A binder for this site has to cover apolar side chains lying between a helix and a β-strand, while also accommodating the strand's backbone and the lysines, histidine and hydroxyl groups around them. The site belongs to an addiction module toxin of the RelE/StbE family from Nitrososphaerota, and the binder was a nanobody (VHH). All structures and binding effects described here were computed, and none was measured.

Target sequence: MAYNIFLTDFAKKQLAKLDKQIAKRITKKLHEISSDPFLYVSKLVGQELYKLRVGDYRVLMTIQQDKLIIIVVEIRHRRNVY

Starting nanobody: QVQLQESGGGLVQAGGSLRLSCTTSGRTSSINAMSWFRQAPGEEREFVGAILLWIDFAYYADSVKGRFTISRDNAKNTFYLQMNSLKTEDTAVYYCAAASNNFFSYYKSGYDYWGQGTQVTVSS

In silico complex, binder last:
């Protein structure tokens, strides 16, 4: 069963500002992981957050396994601190 | 308030093609995703495919991937489901649905607005 994937308003705005090809790569990758996200993500130490690597970008999310819900909370470039 | 109306259903022979349309009206500016679901008799509504409008990204259930294509015409507020290589197991009532949330949704609970459905019957 696939996970539903939600973006916070913040993450949606970040994705909308990215170059269209990069935004499509991230979107495609999110779709690809939806059936088994734990094969693709790594957990951030000391946090209930997971990180998906897509090229130079990191997609931060929460994963509620019992509800089959992923919430994308932030998209970061590996060199940016925001 | 968003209203959805499906059209284009009918009887078609296996191996054939059919194009469904979904016309939207009302406050469509708040809609982030459009989808197609289908329901065979005695079954739950199942996901067929969807498009994320803000990035123009379509995705599909495995059972229809490669055979069905979602497209849209923004000038006409219309979304399409092109169904090719139809099989008898594609027989169902097809529903157009819309969501105002920001996300992928693979289940009917993720969609806020629904059409009345259009029957597709695929004969052998």
């Amino acid at each position: 069963m696939a996970y539903n994937i939600f973006l916070t308003d913040f993450a949606k705005k970040q994705l909308a500002k990215l170059d269209k090809q990069i935004a499509k790569r991230i979107t495609k990758k999110l779709h690809e992981i939806s059936s088994d996200p734990f094969l693709y993500v790594s957990k951030l130490v000391g946090q209930e957050l997971y990180k998906l690597r897509v090229g130079d970008y990191r997609v931060l999310m929460t994963i509620q396994q019992d509800k089959l819900i992923i919430i994308v909370v932030e998209i970061r470039h590996r060199r940016n601190v925001y | 308030q968003v209203q959805l109306q499906e059209s284009g259903g009918g009887l078609v022979q296996a191996g054939g093609s059919l194009r469904l349309s979904c016309t939207t009206s009302g406050r469509t500016s708040s809609i982030n995703a459009m989808s197609w679901f289908r329901q065979a008799p005695g079954e739950e509504r199942e996901f067929v495919g969807a498009i994320l409008l803000w990035i123009d990204f379509a995705y599909y259930a495995d059972s229809v991937k490669g055979r069905f294509t979602i497209s849209r015409d923004n000038a006409k507020n219309t979304f399409y489901l092109q169904m090719n290589s139809l099989k008898t197991e594609d027989t169902a009532v097809y529903y157009c649905a819309a969501a105002s949330n920001n996300f992928f949704s693979y289940y009917k609970s993720g969609y806020d607005y629904w059409g009345q459905g259009t029957q597709v019957t695929v004969s052998s």

Residues are numbered sequentially along each chain, not by an antibody scheme, and belong to the nanobody unless assigned to the target. In the starting model, CDR2 lay along the helical part of the site, with W54 on target L15 and with I55, F57 and Y59 spanning target A23 to H31. In CDR3, F103 and F104 met the strand at target I5, and Y106 and Y107 reached the target's N-terminus. N32 of CDR1 hydrogen-bonded to target K12. Each mutant was built from and compared with the current lead, initially this design.

The first replacement, I55S, shortened a CDR2 side chain that rested on target A23, K24 and T27. With serine swapped in, the nanobody ended up a weaker binder in the prediction. It could not be placed reliably on the target, so no new contacts could be assigned. In this background, the isoleucine may have helped to seat CDR2 on the helix.

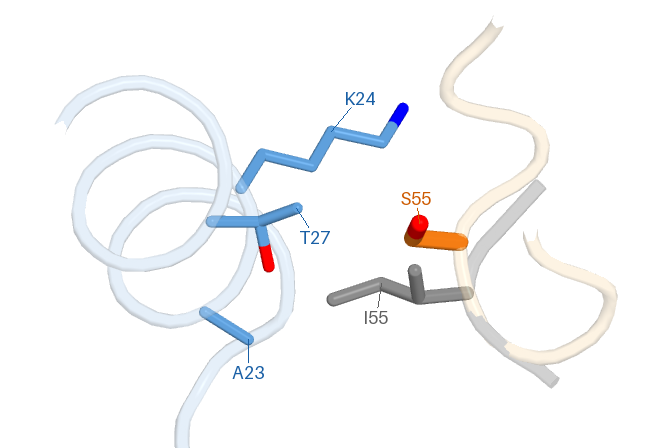
I55S beside target A23, K24 and T27, with the old side chain in gray, the new one in orange and target residues in blue. Each close-up shows one of several predicted models, with close polar atoms joined by dashes; a bond that most other predictions lack is treated as absent in the text.

N102Y altered a CDR3 asparagine that had no persistent contact with the target. With this replacement, the predicted affinity rose, and the mutant became the current lead. The tyrosine found no steady partner either, so direct contacts did not explain the gain.

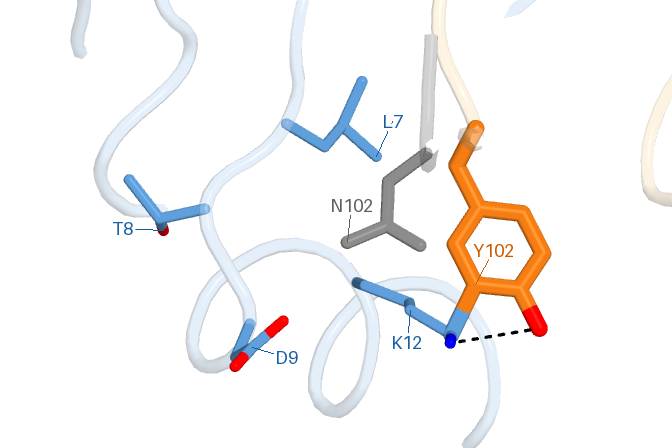
N102Y with target L7, T8, D9 and K12.

F104I replaced a ring that lay against target I5, T27, L30 and H31, at a position whose backbone hydrogen-bonded to that of target I5. When it was made, the nanobody was predicted to bind worse. Isoleucine kept only the contact with target H31. F103 picked up target L30 and H31, Y59 bonded to the backbone of target H31, and Y106 lost its packing against target S34. Branching at the β-carbon may have disturbed the pairing with the strand.

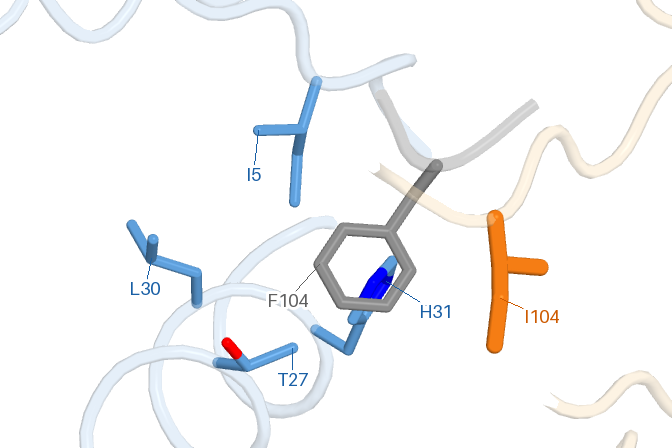
F104I among target I5, T27, L30 and H31.

I55S was next made in the N102Y background, where the isoleucine touched target A23 and K24. According to the model, this variant probably bound less strongly than the current lead. The serine only grazed target T27, suggesting that nothing here made up for the lost helix contacts.

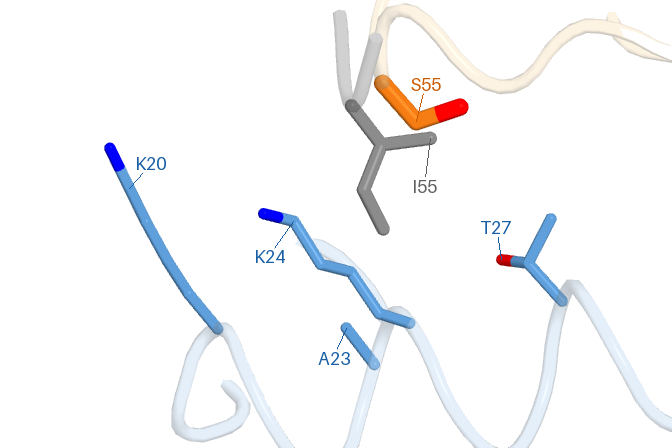
I55S alongside target K20, A23, K24 and T27.

Y59H put a smaller, more polar ring in place of the CDR2 tyrosine that leaned on target H31. It was expected to weaken binding greatly. No dependable arrangement of the complex emerged, and one possibility is that an imidazole covered the target histidine too poorly.

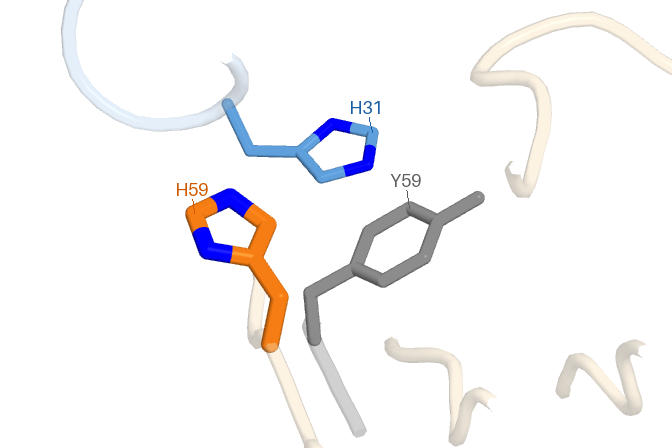
Y59H next to target H31.

Y59T exchanged the same tyrosine, the partner of target H31, for a short hydroxyl-bearing residue. The swap left a far weaker predicted binder, again without a well-defined position on the target. A hydroxyl close to the backbone was apparently no substitute for the reach and flat surface of tyrosine.

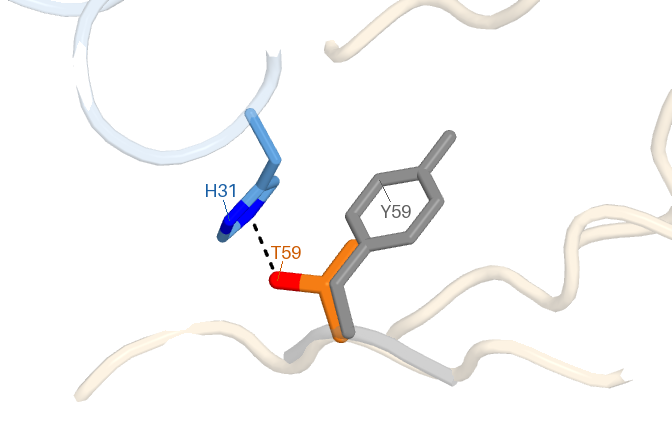
Y59T next to target H31.

F104Y added a hydroxyl to the ring that sat among target I5, T27, L30 and H31. With it, the computed affinity fell sharply, and the binding geometry became uncertain. The hydroxyl plausibly made the side chain too long or too polar for the largely apolar space between strand and helix.

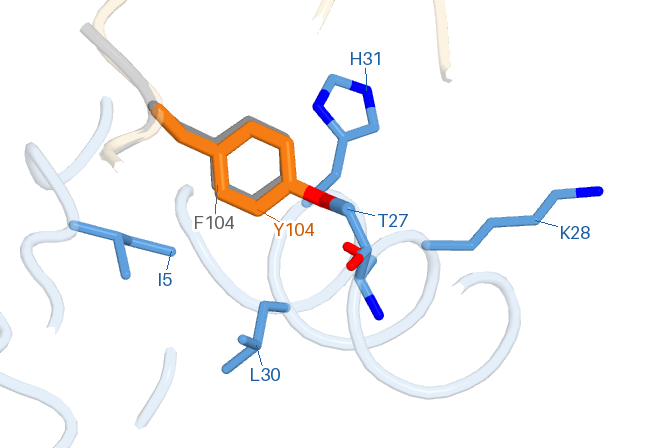
F104Y among target I5, T27, K28, L30 and H31.

F104L presented an aliphatic side chain to the same target residues, I5, T27, L30 and H31. Once it was made, the nanobody was predicted to bind better, and N102Y+F104L became the current lead. Leucine preserved the backbone hydrogen bond and the packing with target I5, L30 and H31, although it gave up target T27 and I55 parted from target A23. Because it branches farther from the backbone than isoleucine and is smaller than either ring, leucine may have filled the space without straining the strand pairing.

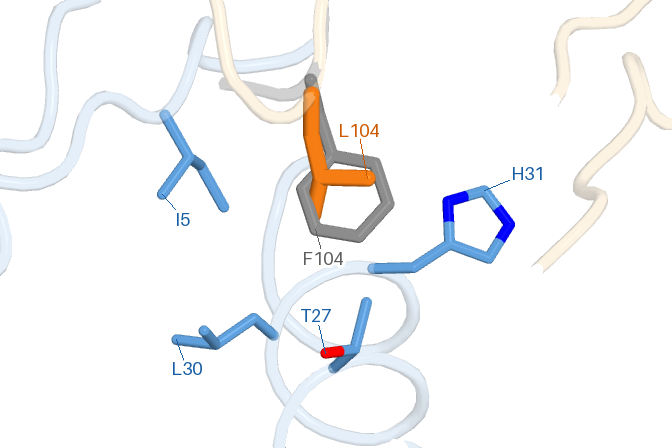
F104L among target I5, T27, L30 and H31.

S105T added a methyl group to a CDR3 serine that only brushed target N4. The variant probably bound about as strongly, by the prediction, and it was not carried forward. Threonine made the same marginal contact, so the methyl seemed to have little to engage.

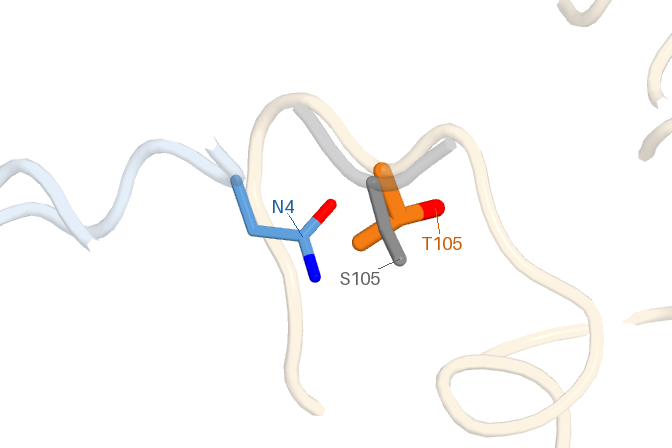
S105T near target N4.

Y106S removed a ring that contacted target A2, Y3, H31 and S34. The tyrosine also hydrogen-bonded to target H31 and S34 and, through its backbone, to target N4. The replacement was expected to weaken binding. Serine retained only a glancing contact with target N4, presumably being too short to span the gap to the helix. New interactions of F57 with target H31 and of S105 with target N4 did not compensate.

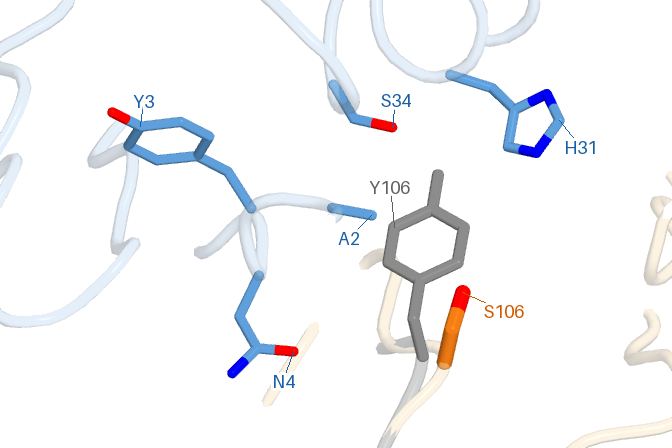
Y106S with target A2, Y3, N4, H31 and S34.

N101D placed a negative charge on a CDR3 residue that had scarcely reached target F6. With aspartate swapped in, the modelled nanobody bound much like the current lead, which was retained. D101 did form a salt bridge with target K12. Such pairs often yield little at a protein surface, and the cost of stripping water from the charges may have cancelled their attraction.

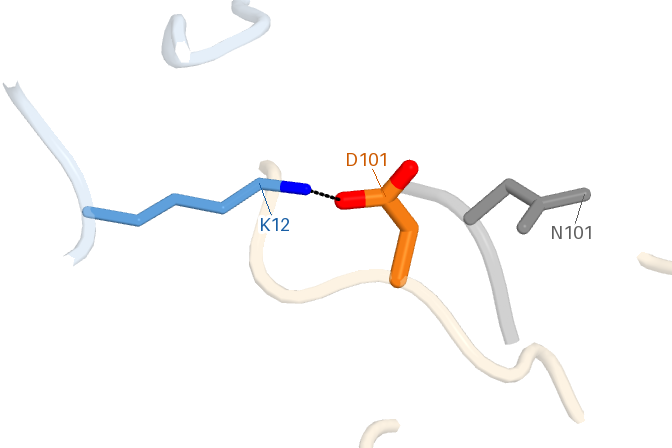
N101D and target K12, with the previous nanobody superimposed on the new pose.

L104G deleted the side chain that nestled against target I5, L30 and H31. With glycine, the predicted affinity dropped. The backbone hydrogen bond disappeared, leaving only a faint contact with target I5. Elsewhere, W54 left target A16, and Y102 lost the contacts with target N4 and F6 that it made in the current lead, while F103 reached target L30 and S105 bonded to target N4. An unfilled space and a more flexible backbone probably loosened CDR3.

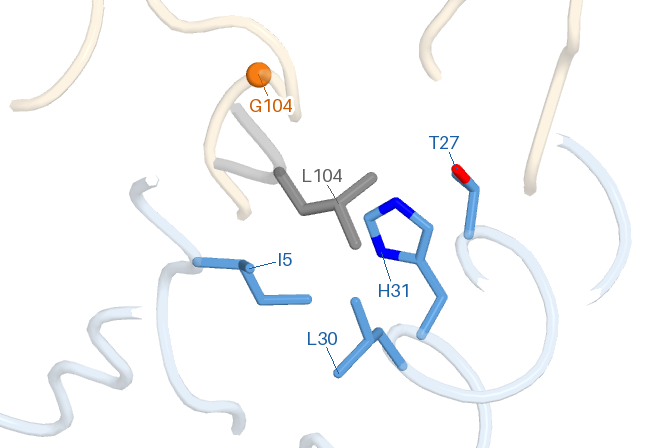
L104G among target I5, T27, L30 and H31.

Y106D substituted a carboxylate for the tyrosine that linked target A2, Y3 and N4 to target H31 and S34. When it was made, binding was computed to be worse. Aspartate still touched and hydrogen-bonded to target H31 but had none of the other partners. S105 gained a hydrogen bond to target N4, and Y107 lost its packing there. Engaging the histidine alone appeared to be insufficient.

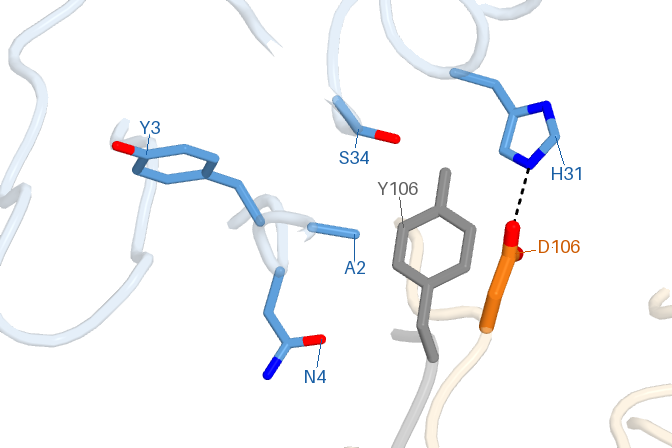
Y106D with target A2, Y3, N4, H31 and S34.

F57Y hydroxylated a CDR2 ring that lay on target T27 and K28. The model indicated that this variant probably bound less strongly. Tyrosine nevertheless kept both contacts and added target H31, while at target N4 a hydrogen bond from S105 appeared and packing by Y102 was lost. These changes did not clearly explain the result, although the new hydroxyl may have shed water without gaining a hydrogen bond to the target.

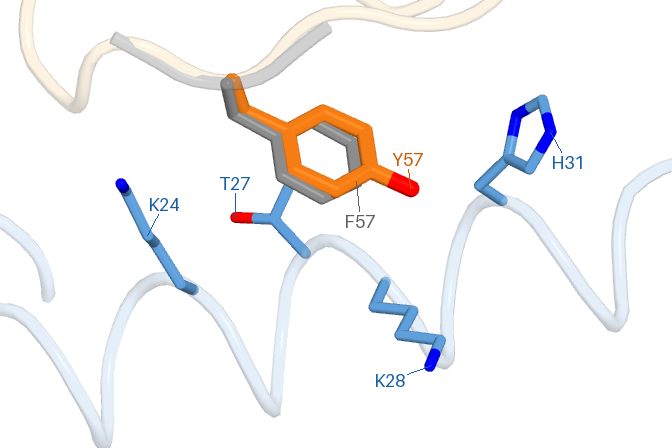
F57Y against target K24, T27, K28 and H31.

I55E brought an acidic side chain to the lysine-rich helix, where the isoleucine now contacted only target T27. It was expected to weaken binding. Glutamate both touched and hydrogen-bonded to target T27, and F57 gained target H31, but no salt bridge formed. Holding an unpaired charge against the helix may have cost more than the hydrogen bond returned.

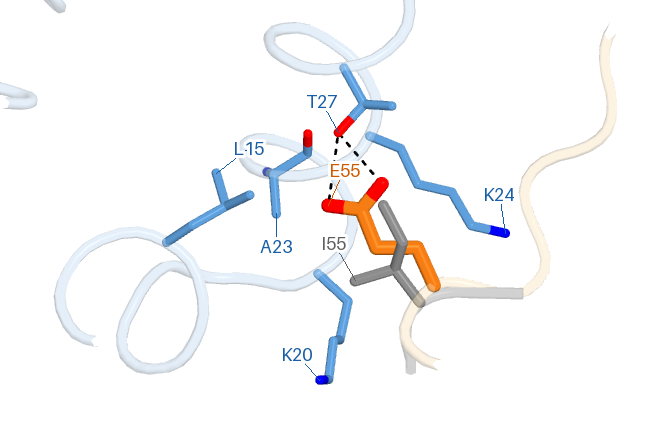
I55E with target L15, K20, A23, K24 and T27.

Y106H installed a smaller aromatic ring where tyrosine had engaged target A2, Y3, N4, H31 and S34. The exchange produced a weaker binder in the calculation. Histidine touched only target A2, and S105 again bonded to target N4. Together with the serine and aspartate mutants, this suggested that the full length of tyrosine was needed to engage the target's N-terminus and helix at once.

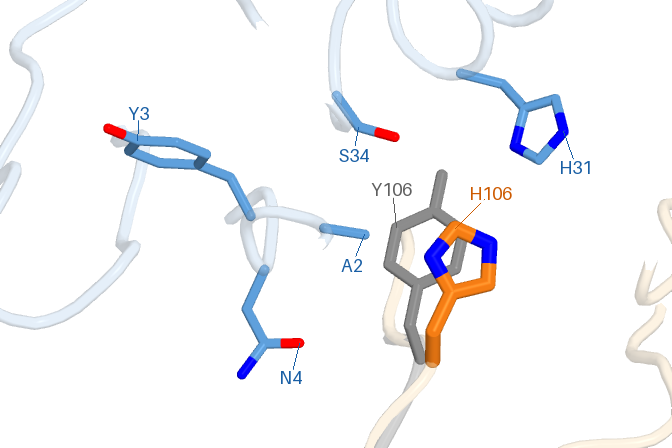
Y106H with target A2, Y3, N4, H31 and S34.

Y107W enlarged a CDR3 residue that lay against target A2 and N4 and hydrogen-bonded to the backbone of target A2. With tryptophan, the predicted affinity stayed about where it was, and the current lead was unchanged. The hydrogen bond persisted while the packing moved to target M1, apparently an even trade.

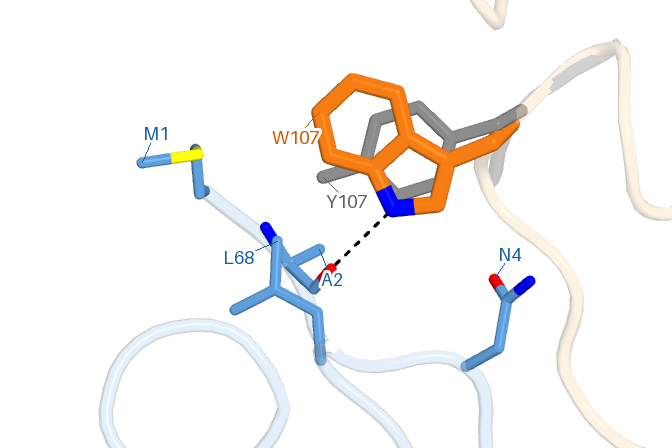
Y107W near target M1, A2, N4 and L68.

I55S was then made in the N102Y+F104L background, where the isoleucine touched only target T27. Once it was made, the nanobody was predicted to bind better, and this mutant became the current lead. Serine settled against target K24, W54 moved from target L15 and A16 to target K20 and K24, and F57 gained target H31. Only F104L distinguished this background from the previous one in which serine had been unfavorable. Leucine may have shifted the fit so that the isoleucine contributed less, and a small neutral residue then let CDR2 resettle along the helix.

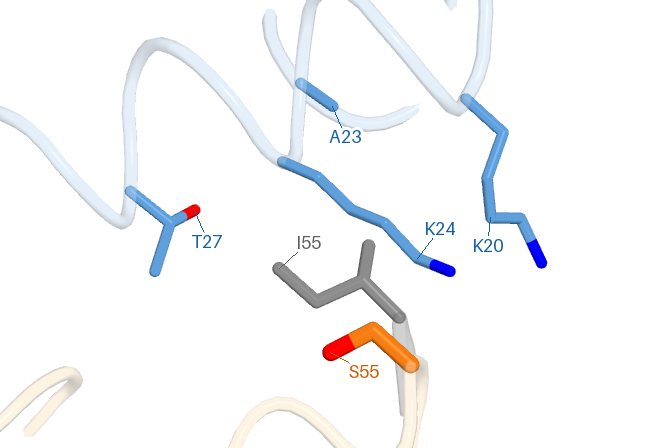
I55S alongside target K20, A23, K24 and T27.

Y59Q put a flexible amide in place of the ring that still rested on target H31. In the prediction, this variant probably bound far less strongly, and no trustworthy binding mode was found. As with histidine and threonine, the likely deficit was the broad tyrosine ring against the target histidine.

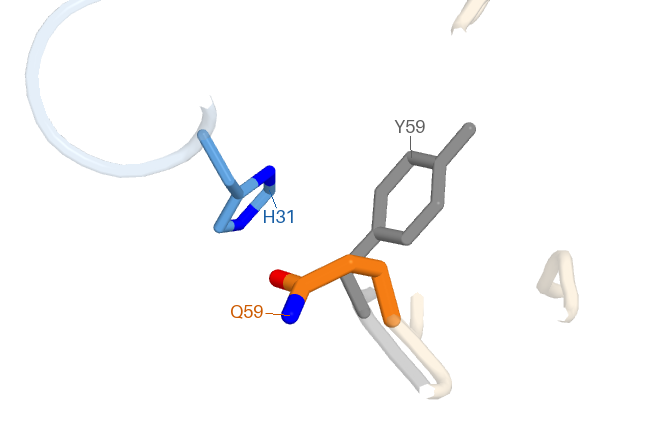
Y59Q next to target H31.

The best design overall was I55S+N102Y+F104L. It was predicted to bind far better than the starting nanobody, and its interface was modelled with confidence.

Final nanobody: QVQLQESGGGLVQAGGSLRLSCTTSGRTSSINAMSWFRQAPGEEREFVGAILLWSDFAYYADSVKGRFTISRDNAKNTFYLQMNSLKTEDTAVYYCAAASNYFLSYYKSGYDYWGQGTQVTVSS

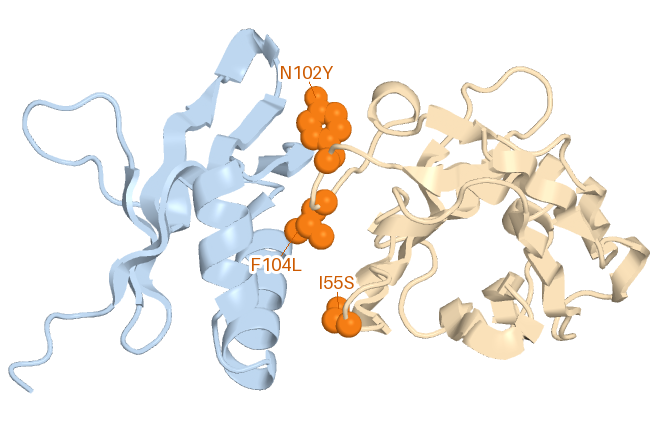
The final complex, with the target in pale blue, the nanobody in pale orange and the side chains of I55S+N102Y+F104L as orange spheres.

Taken together, the predictions favored a binder that paired with the target's strand and surrounded target H31 on the helix. In the final model, F103 and L104 both made backbone hydrogen bonds to target I5, and the F103 ring covered target I5, L7, L15 and T27. Position 104 was best served by leucine, with phenylalanine next, whereas isoleucine, glycine and especially tyrosine were unfavorable. Tyrosine was preferred at 106, where it bridged the target's N-terminus and helix, and at 59, where every replacement tested carried a large penalty. It was also favored over asparagine at 102, where it eventually lay on target N4 and F6.

Along the helix, the predictions favored phenylalanine over tyrosine at 57 and disfavored glutamate at 55. Serine was preferred at 55 only once L104 was present, so a replacement rejected in one background could merit another test after the interface had changed. Positions 101, 105 and 107 tolerated conservative replacements without predicted benefit. The changes to avoid were shrinking the tyrosines at 59 and 106, adding hydroxyls to the apolar rings at 57 and 104, and adding charge in the expectation that a new salt bridge or hydrogen bond would be enough to strengthen binding.